Mutating an antibody Fv against a DUF3906 domain-containing protein

The target is a DUF3906 domain-containing protein from Bacillales: MQLYRFEAVIEGEVIHIIIAAQDDNEAFRLVDVELEKHYLRMPEIEDLSLYEKRRIQKGGGYVIQGQETML

The starting Fv, with each chain numbered sequentially: VH: QVQLVQSGAEVKKPGASVKVSCKASGYTFTDHGINWVRQATGQGLEWMGWMDPDDGFTGYAQKFQGRVTMTRNTSISTAYMELSSLRSEDTAVYYCARGMQPAARIGDYALDVWGQGTTVTVSS VL: QSVLTQPPSVSAAPGQKVTISCSGSSSNIGKYPMYWYQQLPGTAPKLLIYSSNKRPSGIPDRFSGSKSGTSATLGITGLQTGDEADYYCGTGDSRLNGSLVFGGGTKLTVL

A model of the two together, with the target as the first chain:
Amino acid sequence: MQLYRFEAVIEGEVIHIIIAAQDDNEAFRLVDVELEKHYLRMPEIEDLSLYEKRRIQKGGGYVIQGQETML
Amino acid sequence: QVQLVQSGAEVKKPGASVKVSCKASGYTFTDHGINWVRQATGQGLEWMGWMDPDDGFTGYAQKFQGRVTMTRNTSISTAYMELSSLRSEDTAVYYCARGMQPAARIGDYALDVWGQGTTVTVSS
Amino acid sequence: QSVLTQPPSVSAAPGQKVTISCSGSSSNIGKYPMYWYQQLPGTAPKLLIYSSNKRPSGIPDRFSGSKSGTSATLGITGLQTGDEADYYCGTGDSRLNGSLVFGGGTKLTVL
Repeated sequence: MQLYRFEAVIEGEVIHIIIAAQDDNEAFRLVDVELEKHYLRMPEIEDLSLYEKRRIQKGGGYVIQGQETML
Repeated sequence: QVQLVQSGAEVKKPGASVKVSCKASGYTFTDHGINWVRQATGQGLEWMGWMDPDDGFTGYAQKFQGRVTMTRNTSISTAYMELSSLRSEDTAVYYCARGMQPAARIGDYALDVWGQGTTVTVSS
Repeated sequence: QSVLTQPPSVSAAPGQKVTISCSGSSSNIGKYPMYWYQQLPGTAPKLLIYSSNKRPSGIPDRFSGSKSGTSATLGITGLQTGDEADYYCGTGDSRLNGSLVFGGGTKLTVL
């Protein structure tokens, strides 16, 4: 079991998506599933990439820092 | 100084095996994944696989599955790559390289520290 | 044949800008972050760009990376004779279960 961190660009903003899955292909599939659950209408995804994956046998997680533009 | 130092050049015959060592210093060996990448003379880079030094977990490129074994000895901070059933097309420089992110990150391809390379020549 | 396609060579004069392209597919560049490596003659590769557009400590900001769709670009401005090297793009590939794949390399000549 791995913990995945994706970055999606949706309406010009970076969205972090965290998925637990057995392999990369399952993780990519689950991204779509979770986005469909999250949004009332599926948005235009401008970009989607897998940035991090890690084994979670020893516990673990990701620190998420915003990459949003300061106003 | 973060450093990876590899074993010396090897000359092998077809059908033999080779085992290349990669000694780490200047950081906690078990905290970073070790990747193996090879380069034939005048050719590009070819990823062979990855190993987590903390527990020995491996992920091999499918091309090398069944011929490659990646191991480590944590007491001497040393990673190993063994390639069996050698052929002439296995003649290359073999590099070990450290993942920049902490270990447990499978396939961390930000390879920030590289060994000097080990030339393996396979000839009859 | 490399999974990722790079031009075999590029050249430019000192002080100029050059770009190096990397073409792939939806199974690799379309899904994974890009990495770029510089290999000076007779040396091991050196990490130049990670996470598609980030530089490790010690890499000057005249090196930049980007990707869009199934293509990626390394940009080098203010070319110096010391930039003469081979440059490789790399990324994961989902058809290869997330394995790292490299481009064939681009030889940069600074004239």

Every structure and effect described here comes from computational prediction, with nothing measured in a laboratory.

1. Status of heavy-chain aspartate 54 to glutamine with light-chain asparagine 97 to arginine: predicted affinity greatly diminished versus the starting design, which remains the running best. Heavy-chain Asp54 forms a salt bridge with target Lys58 that neutral glutamine cannot, while light-chain Asn97 only grazes target Asp23, Asp24 and Lys53. The variant cannot be placed reliably on the target, so its new contacts are unknown.

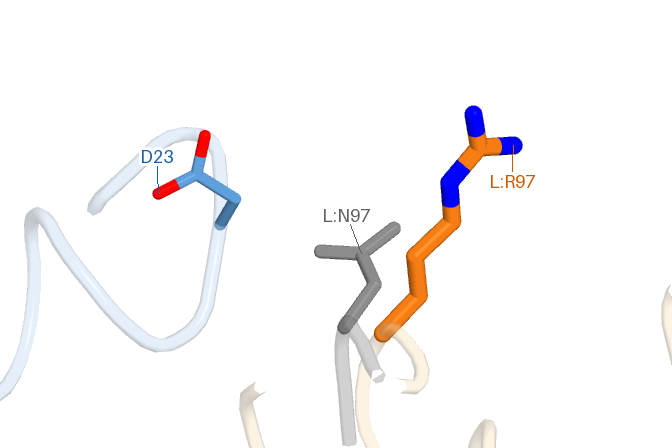
Light-chain asparagine 97 (old side chain, gray) to arginine (new side chain, orange), with target Asp23 (blue). Dashes in these pictures mark polar contacts in a single prediction; only those that persist from model to model count as bonds in the text.

2. Engineered into the running best, heavy-chain alanine 104 to aspartate and light-chain lysine 31 to arginine tighten predicted binding. Heavy-chain Asp104 keeps the backbone hydrogen bond with target Arg55 and adds a salt bridge to target Arg54. Light-chain Arg31, like the lysine, rests against target Phe28 and bonds backbone to backbone with target Leu50. The added bridge plausibly helps, but neither mutation is tested alone. Both are carried forward.

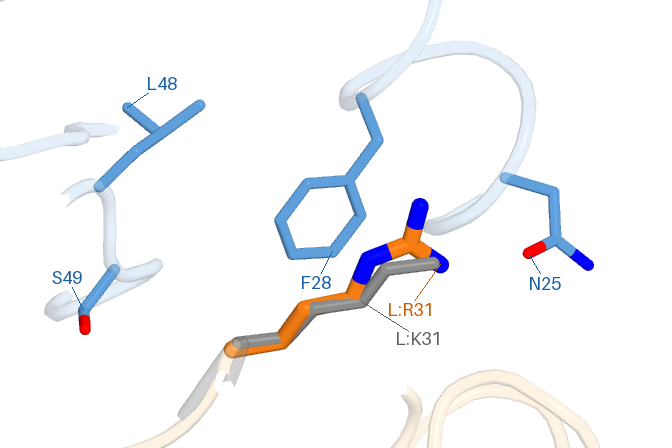
Light-chain lysine 31 to arginine, with target Asn25, Phe28, Leu48 and Ser49.

3. Once light-chain tyrosine 32 to arginine and serine 94 to asparagine are introduced, binding is expected to decrease sharply relative to the running best. Light-chain Tyr32 hydrogen-bonds to target Asp24 and lies against target Phe28 and Leu50, while light-chain Ser94 makes a backbone hydrogen bond to target Asn25. Arginine may suit that partly hydrophobic patch poorly, though no dependable structure emerges to check this. Neither mutation is kept.

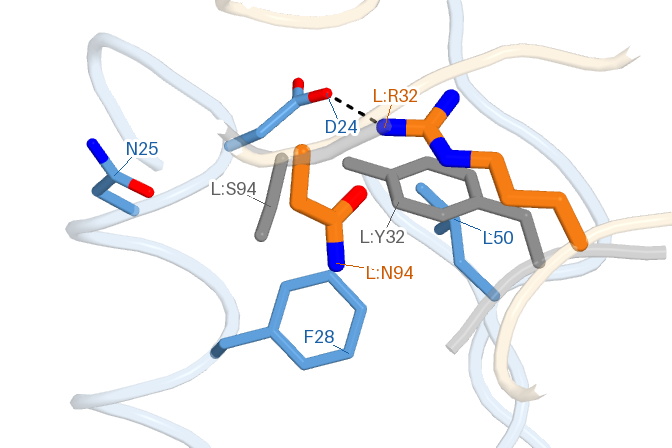
Light-chain tyrosine 32 to arginine and serine 94 to asparagine, with target Asp24, Asn25, Phe28 and Leu50.

4. Consider heavy-chain glycine 107 to leucine, which leaves predicted binding about the same. Glycine only brushes target Lys53, whereas leucine settles against target Leu50, Glu52 and Lys53. Extra contact does not by itself make a better design, and the glycine stays.

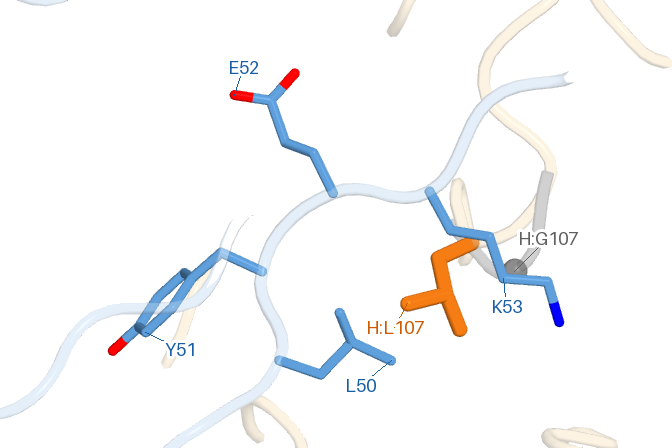
Heavy-chain glycine 107 to leucine, with target Leu50, Tyr51, Glu52 and Lys53.

5. Status of light-chain tyrosine 32 to tryptophan with proline 33 to methionine: predicted affinity far below the running best. Tryptophan lacks the tyrosine's hydroxyl, a likely partner for target Asp24, and flexible methionine replaces a rigid ring lying against target Tyr51. Crowding or a changed loop shape could be responsible, but the modelled complex is too uncertain to tell. Both are dropped.

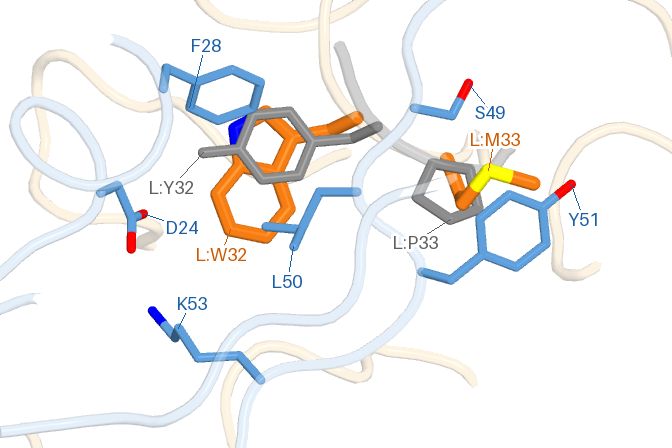
Light-chain tyrosine 32 to tryptophan and proline 33 to methionine, with target Asp24, Phe28, Leu50 and Tyr51.

6. Engineered into the running best, the heavy-chain arginine 105 to tyrosine mutation tightens modelled binding. The arginine forms a salt bridge with target Glu52 but sits near the like charge of target Arg54. Tyrosine lies against both, along with target Tyr62, and heavy-chain Gln101 gains a hydrogen bond to target Glu52. Better packing and less repulsion probably outweigh the lost bridge. The tyrosine is carried forward.

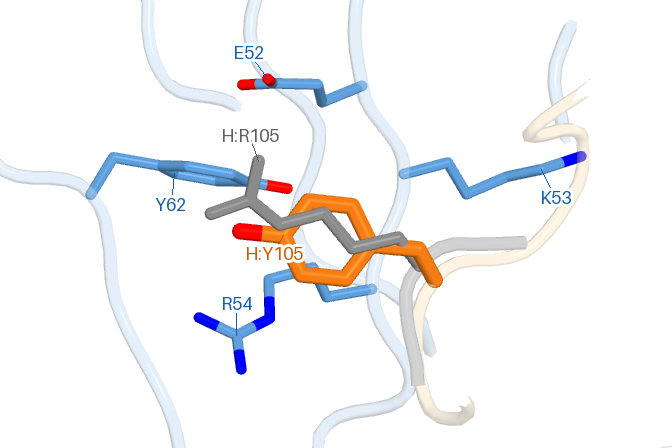
Heavy-chain arginine 105 to tyrosine, with target Glu52, Lys53, Arg54 and Tyr62.

7. Once heavy-chain isoleucine 106 to glutamate and light-chain serine 94 to tyrosine are introduced, binding is expected to decrease. Glutamate retains the contacts with target Lys53 and hydrogen-bonds to target Gln2, but gives up isoleucine's packing against target Arg55. Heavy-chain Asp52 also loses its bridge to target Lys58. The tyrosine reaches target Phe28, where serine only skims target Asn25. The lost contacts may contribute, and the running best stands.

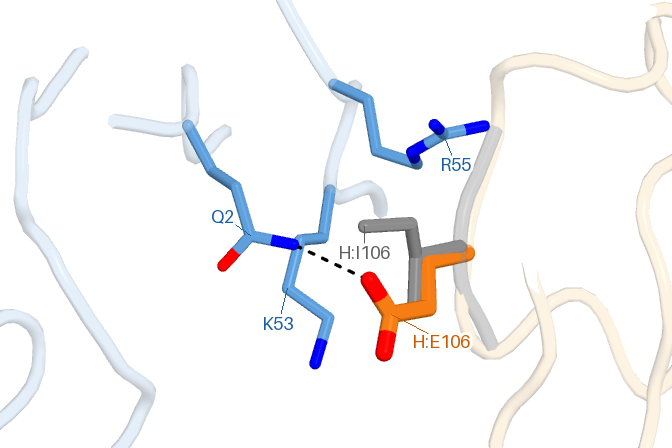
Heavy-chain isoleucine 106 to glutamate, with target Gln2, Lys53 and Arg55.

8. Consider heavy-chain aspartate 104 to tryptophan with light-chain arginine 31 to leucine, which greatly worsens predicted binding. Tryptophan leans on target Arg54 but cannot pair with its charge, and heavy-chain Tyr105 loses contact with that arginine. Leucine preserves the contacts with target Phe28 and Leu50. The missing salt bridge is a reasonable suspect, although either mutation could contribute. Neither is kept.

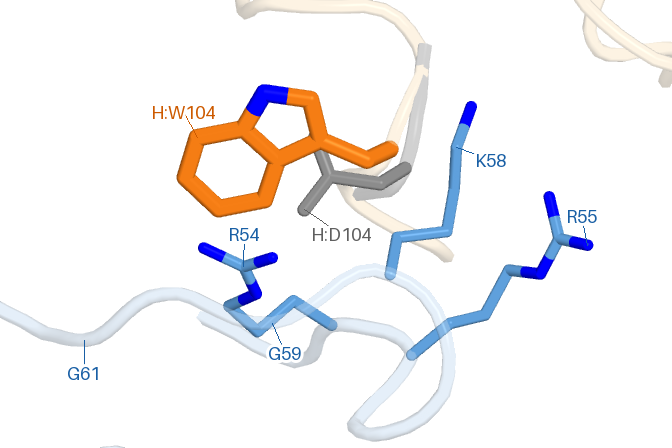
Heavy-chain aspartate 104 to tryptophan, with target Arg54, Arg55 and Lys58.

9. Status of heavy-chain isoleucine 106 to tryptophan with light-chain arginine 31 to threonine: computed affinity greatly diminished. Tryptophan still covers target Lys53 and Arg55 but loses the backbone hydrogen bond to the former. Threonine retains contact with target Phe28 and Leu50. Elsewhere, heavy-chain Gln101 releases target Glu52, and light-chain Pro33 and Lys67 release target Tyr51 and Ser49, suggesting a wider shift in fit. The running best is unchanged.

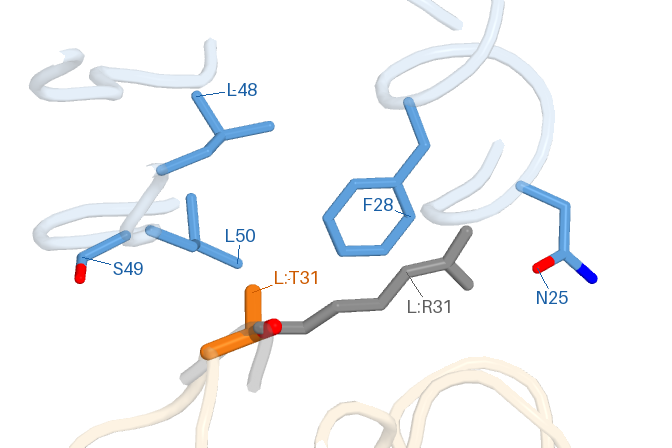
Light-chain arginine 31 to threonine, with target Asn25, Phe28 and Leu50.

10. Engineered into the running best, the light-chain serine 94 to tyrosine mutation loosens predicted binding. A marginal contact with target Asn25 gives way to packing against target Phe28, which does not explain the decline. The serine stays, and the result suggests that this tyrosine also hurts design 7.

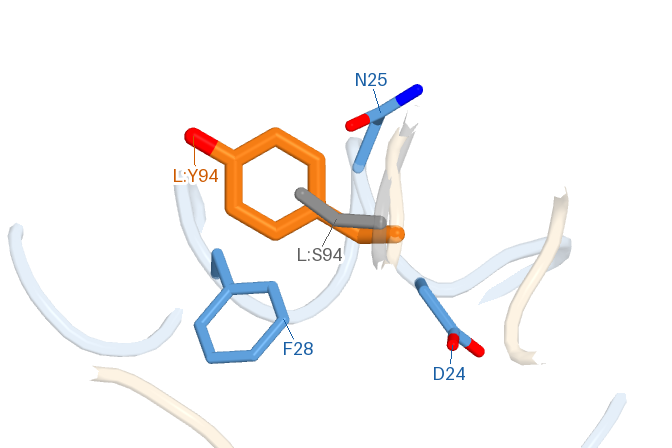
Light-chain serine 94 to tyrosine, with target Asp24, Asn25 and Phe28.

11. Once light-chain serine 52 to asparagine and serine 94 to leucine are introduced, binding is expected to increase. Both serines hardly reach the target. Asparagine now hydrogen-bonds to target Tyr51, and leucine nestles against Asp24, Asn25 and Phe28 on the target's helix. Leucine may fit that surface better than the larger tyrosine, though its effect cannot be separated from the asparagine's. Both are carried forward.

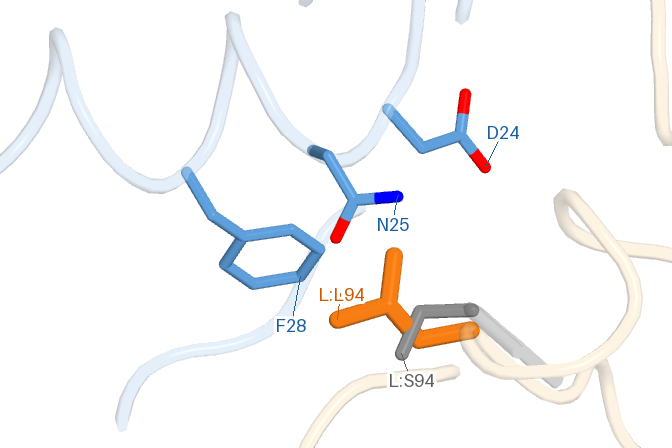
Light-chain serine 94 to leucine, with target Asp24, Asn25 and Phe28.

12. Consider heavy-chain aspartate 55 to proline with light-chain glycine 30 to glutamate, which worsens modelled binding. Proline forfeits the salt bridge to target Arg55 and makes no consistent contact in return. Glutamate, like glycine, stays at the fringe of target Asp47, Leu48 and Ser49. The lost bridge or altered loop flexibility may be the cost. Both are dropped.

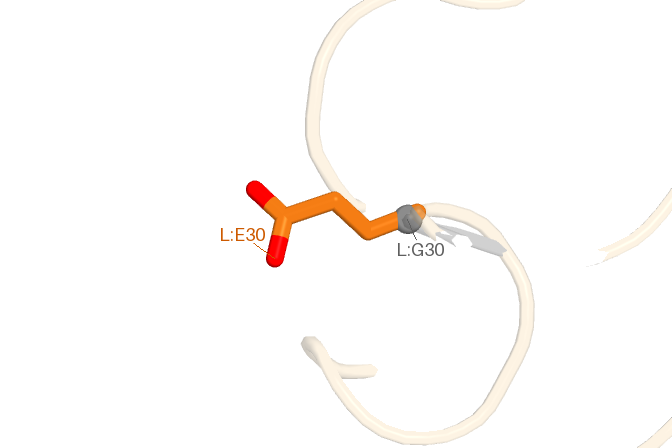
Light-chain glycine 30 to glutamate, with no target residue near enough to draw.

13. Status of light-chain arginine 31 to methionine with leucine 94 to valine: predicted affinity far below the running best. The shorter valine holds target Asp24 and Asn25 but no longer reaches target Phe28, and heavy-chain Gln101 loses its bond to target Glu52. Methionine keeps the arginine's contacts with target Phe28 and Leu50, so these do not explain any part it plays. Neither is kept.

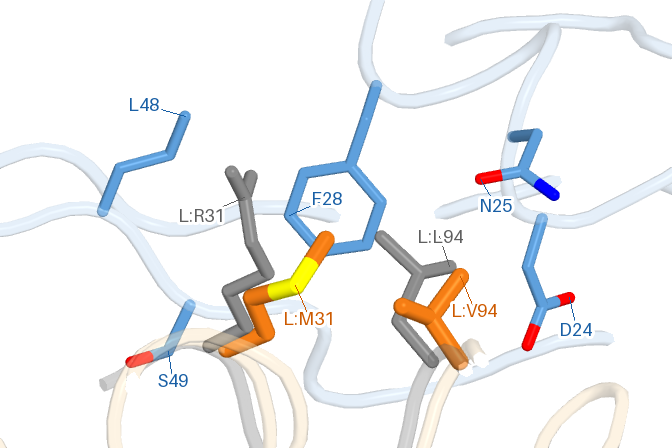
Light-chain arginine 31 to methionine and leucine 94 to valine, with target Asp24, Asn25 and Phe28.

14. Engineered into the running best, heavy-chain phenylalanine 57 to aspartate and tyrosine 105 to phenylalanine loosen predicted binding. Aspartate trades ring packing against target Arg55 for a salt bridge, while heavy-chain Phe105 still meets target Glu52, Arg54 and Tyr62. Heavy-chain Asp52 and Asp55 already pair with target Arg55, so another acid may offer less than the ring, though the missing tyrosine hydroxyl could also matter. The running best stands.

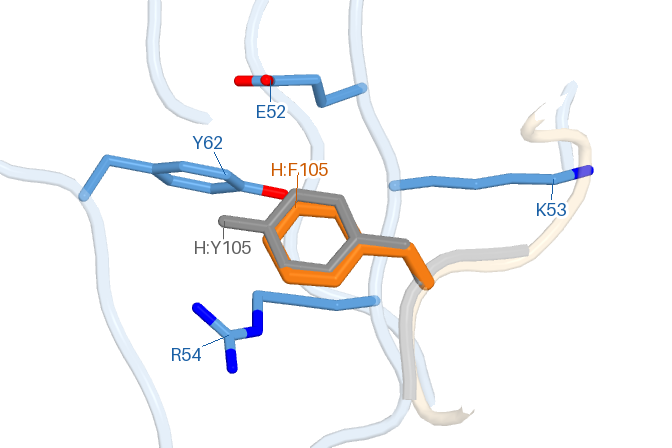
Heavy-chain tyrosine 105 to phenylalanine, with target Glu52, Arg54 and Tyr62.

15. Once heavy-chain glutamine 101 to lysine and tyrosine 105 to arginine are introduced, binding is expected to decrease. Lysine loses glutamine's hydrogen bond and scarcely reaches target Glu52. Arginine bridges to that glutamate but again puts positive charge beside target Arg54, consistent with the repulsion inferred in design 6. Neither is kept.

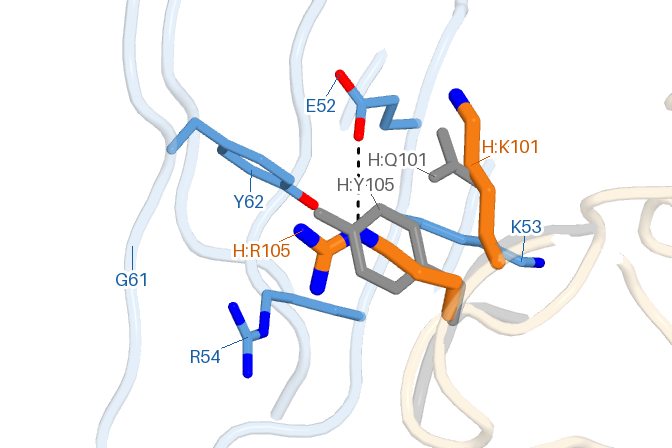
Heavy-chain glutamine 101 to lysine and tyrosine 105 to arginine, with target Glu52, Arg54 and Tyr62.

The overall best is design 11, which has a confidently modelled interface and is predicted to bind far better than the start. It differs by heavy-chain Asp104 and Tyr105 and light-chain Arg31, Asn52 and Leu94.

Its sequence: VH: QVQLVQSGAEVKKPGASVKVSCKASGYTFTDHGINWVRQATGQGLEWMGWMDPDDGFTGYAQKFQGRVTMTRNTSISTAYMELSSLRSEDTAVYYCARGMQPADYIGDYALDVWGQGTTVTVSS VL: QSVLTQPPSVSAAPGQKVTISCSGSSSNIGRYPMYWYQQLPGTAPKLLIYSNNKRPSGIPDRFSGSKSGTSATLGITGLQTGDEADYYCGTGDLRLNGSLVFGGGTKLTVL

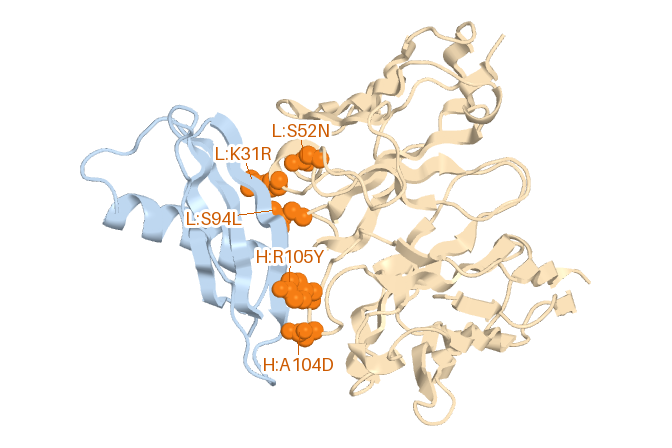
The final complex, with the target pale blue, the binder pale orange and side chains that differ from the start as orange spheres.

On the heavy chain, the predictions favor acids facing the target's basic residues: Asp52, Asp54 and Asp55 around target Arg55 and Lys58, and Asp104 opposite target Arg54. Alongside these they favor neutral side chains, with heavy-chain Phe57 against target Arg55, Tyr105 across target Glu52, Arg54 and Tyr62, and Gln101 hydrogen-bonded to target Glu52. Heavy-chain Asp104 and Ile106 also hold the target's strand through backbone hydrogen bonds.

On the light chain, they favor Arg31 and a medium-sized aliphatic Leu94 around target Phe28, Tyr32 bonded to target Asp24, and Pro33 and polar Asn52 at target Tyr51. Every design that replaces light-chain Arg31 or Tyr32 fares far worse, although always alongside a second mutation.

The clearest things to avoid are arginine at heavy-chain 105 and tyrosine at light-chain 94, each isolated by a single mutation. Paired mutations also caution against removing the heavy-chain aspartates or replacing heavy-chain Ile106 with a charged or bulky residue.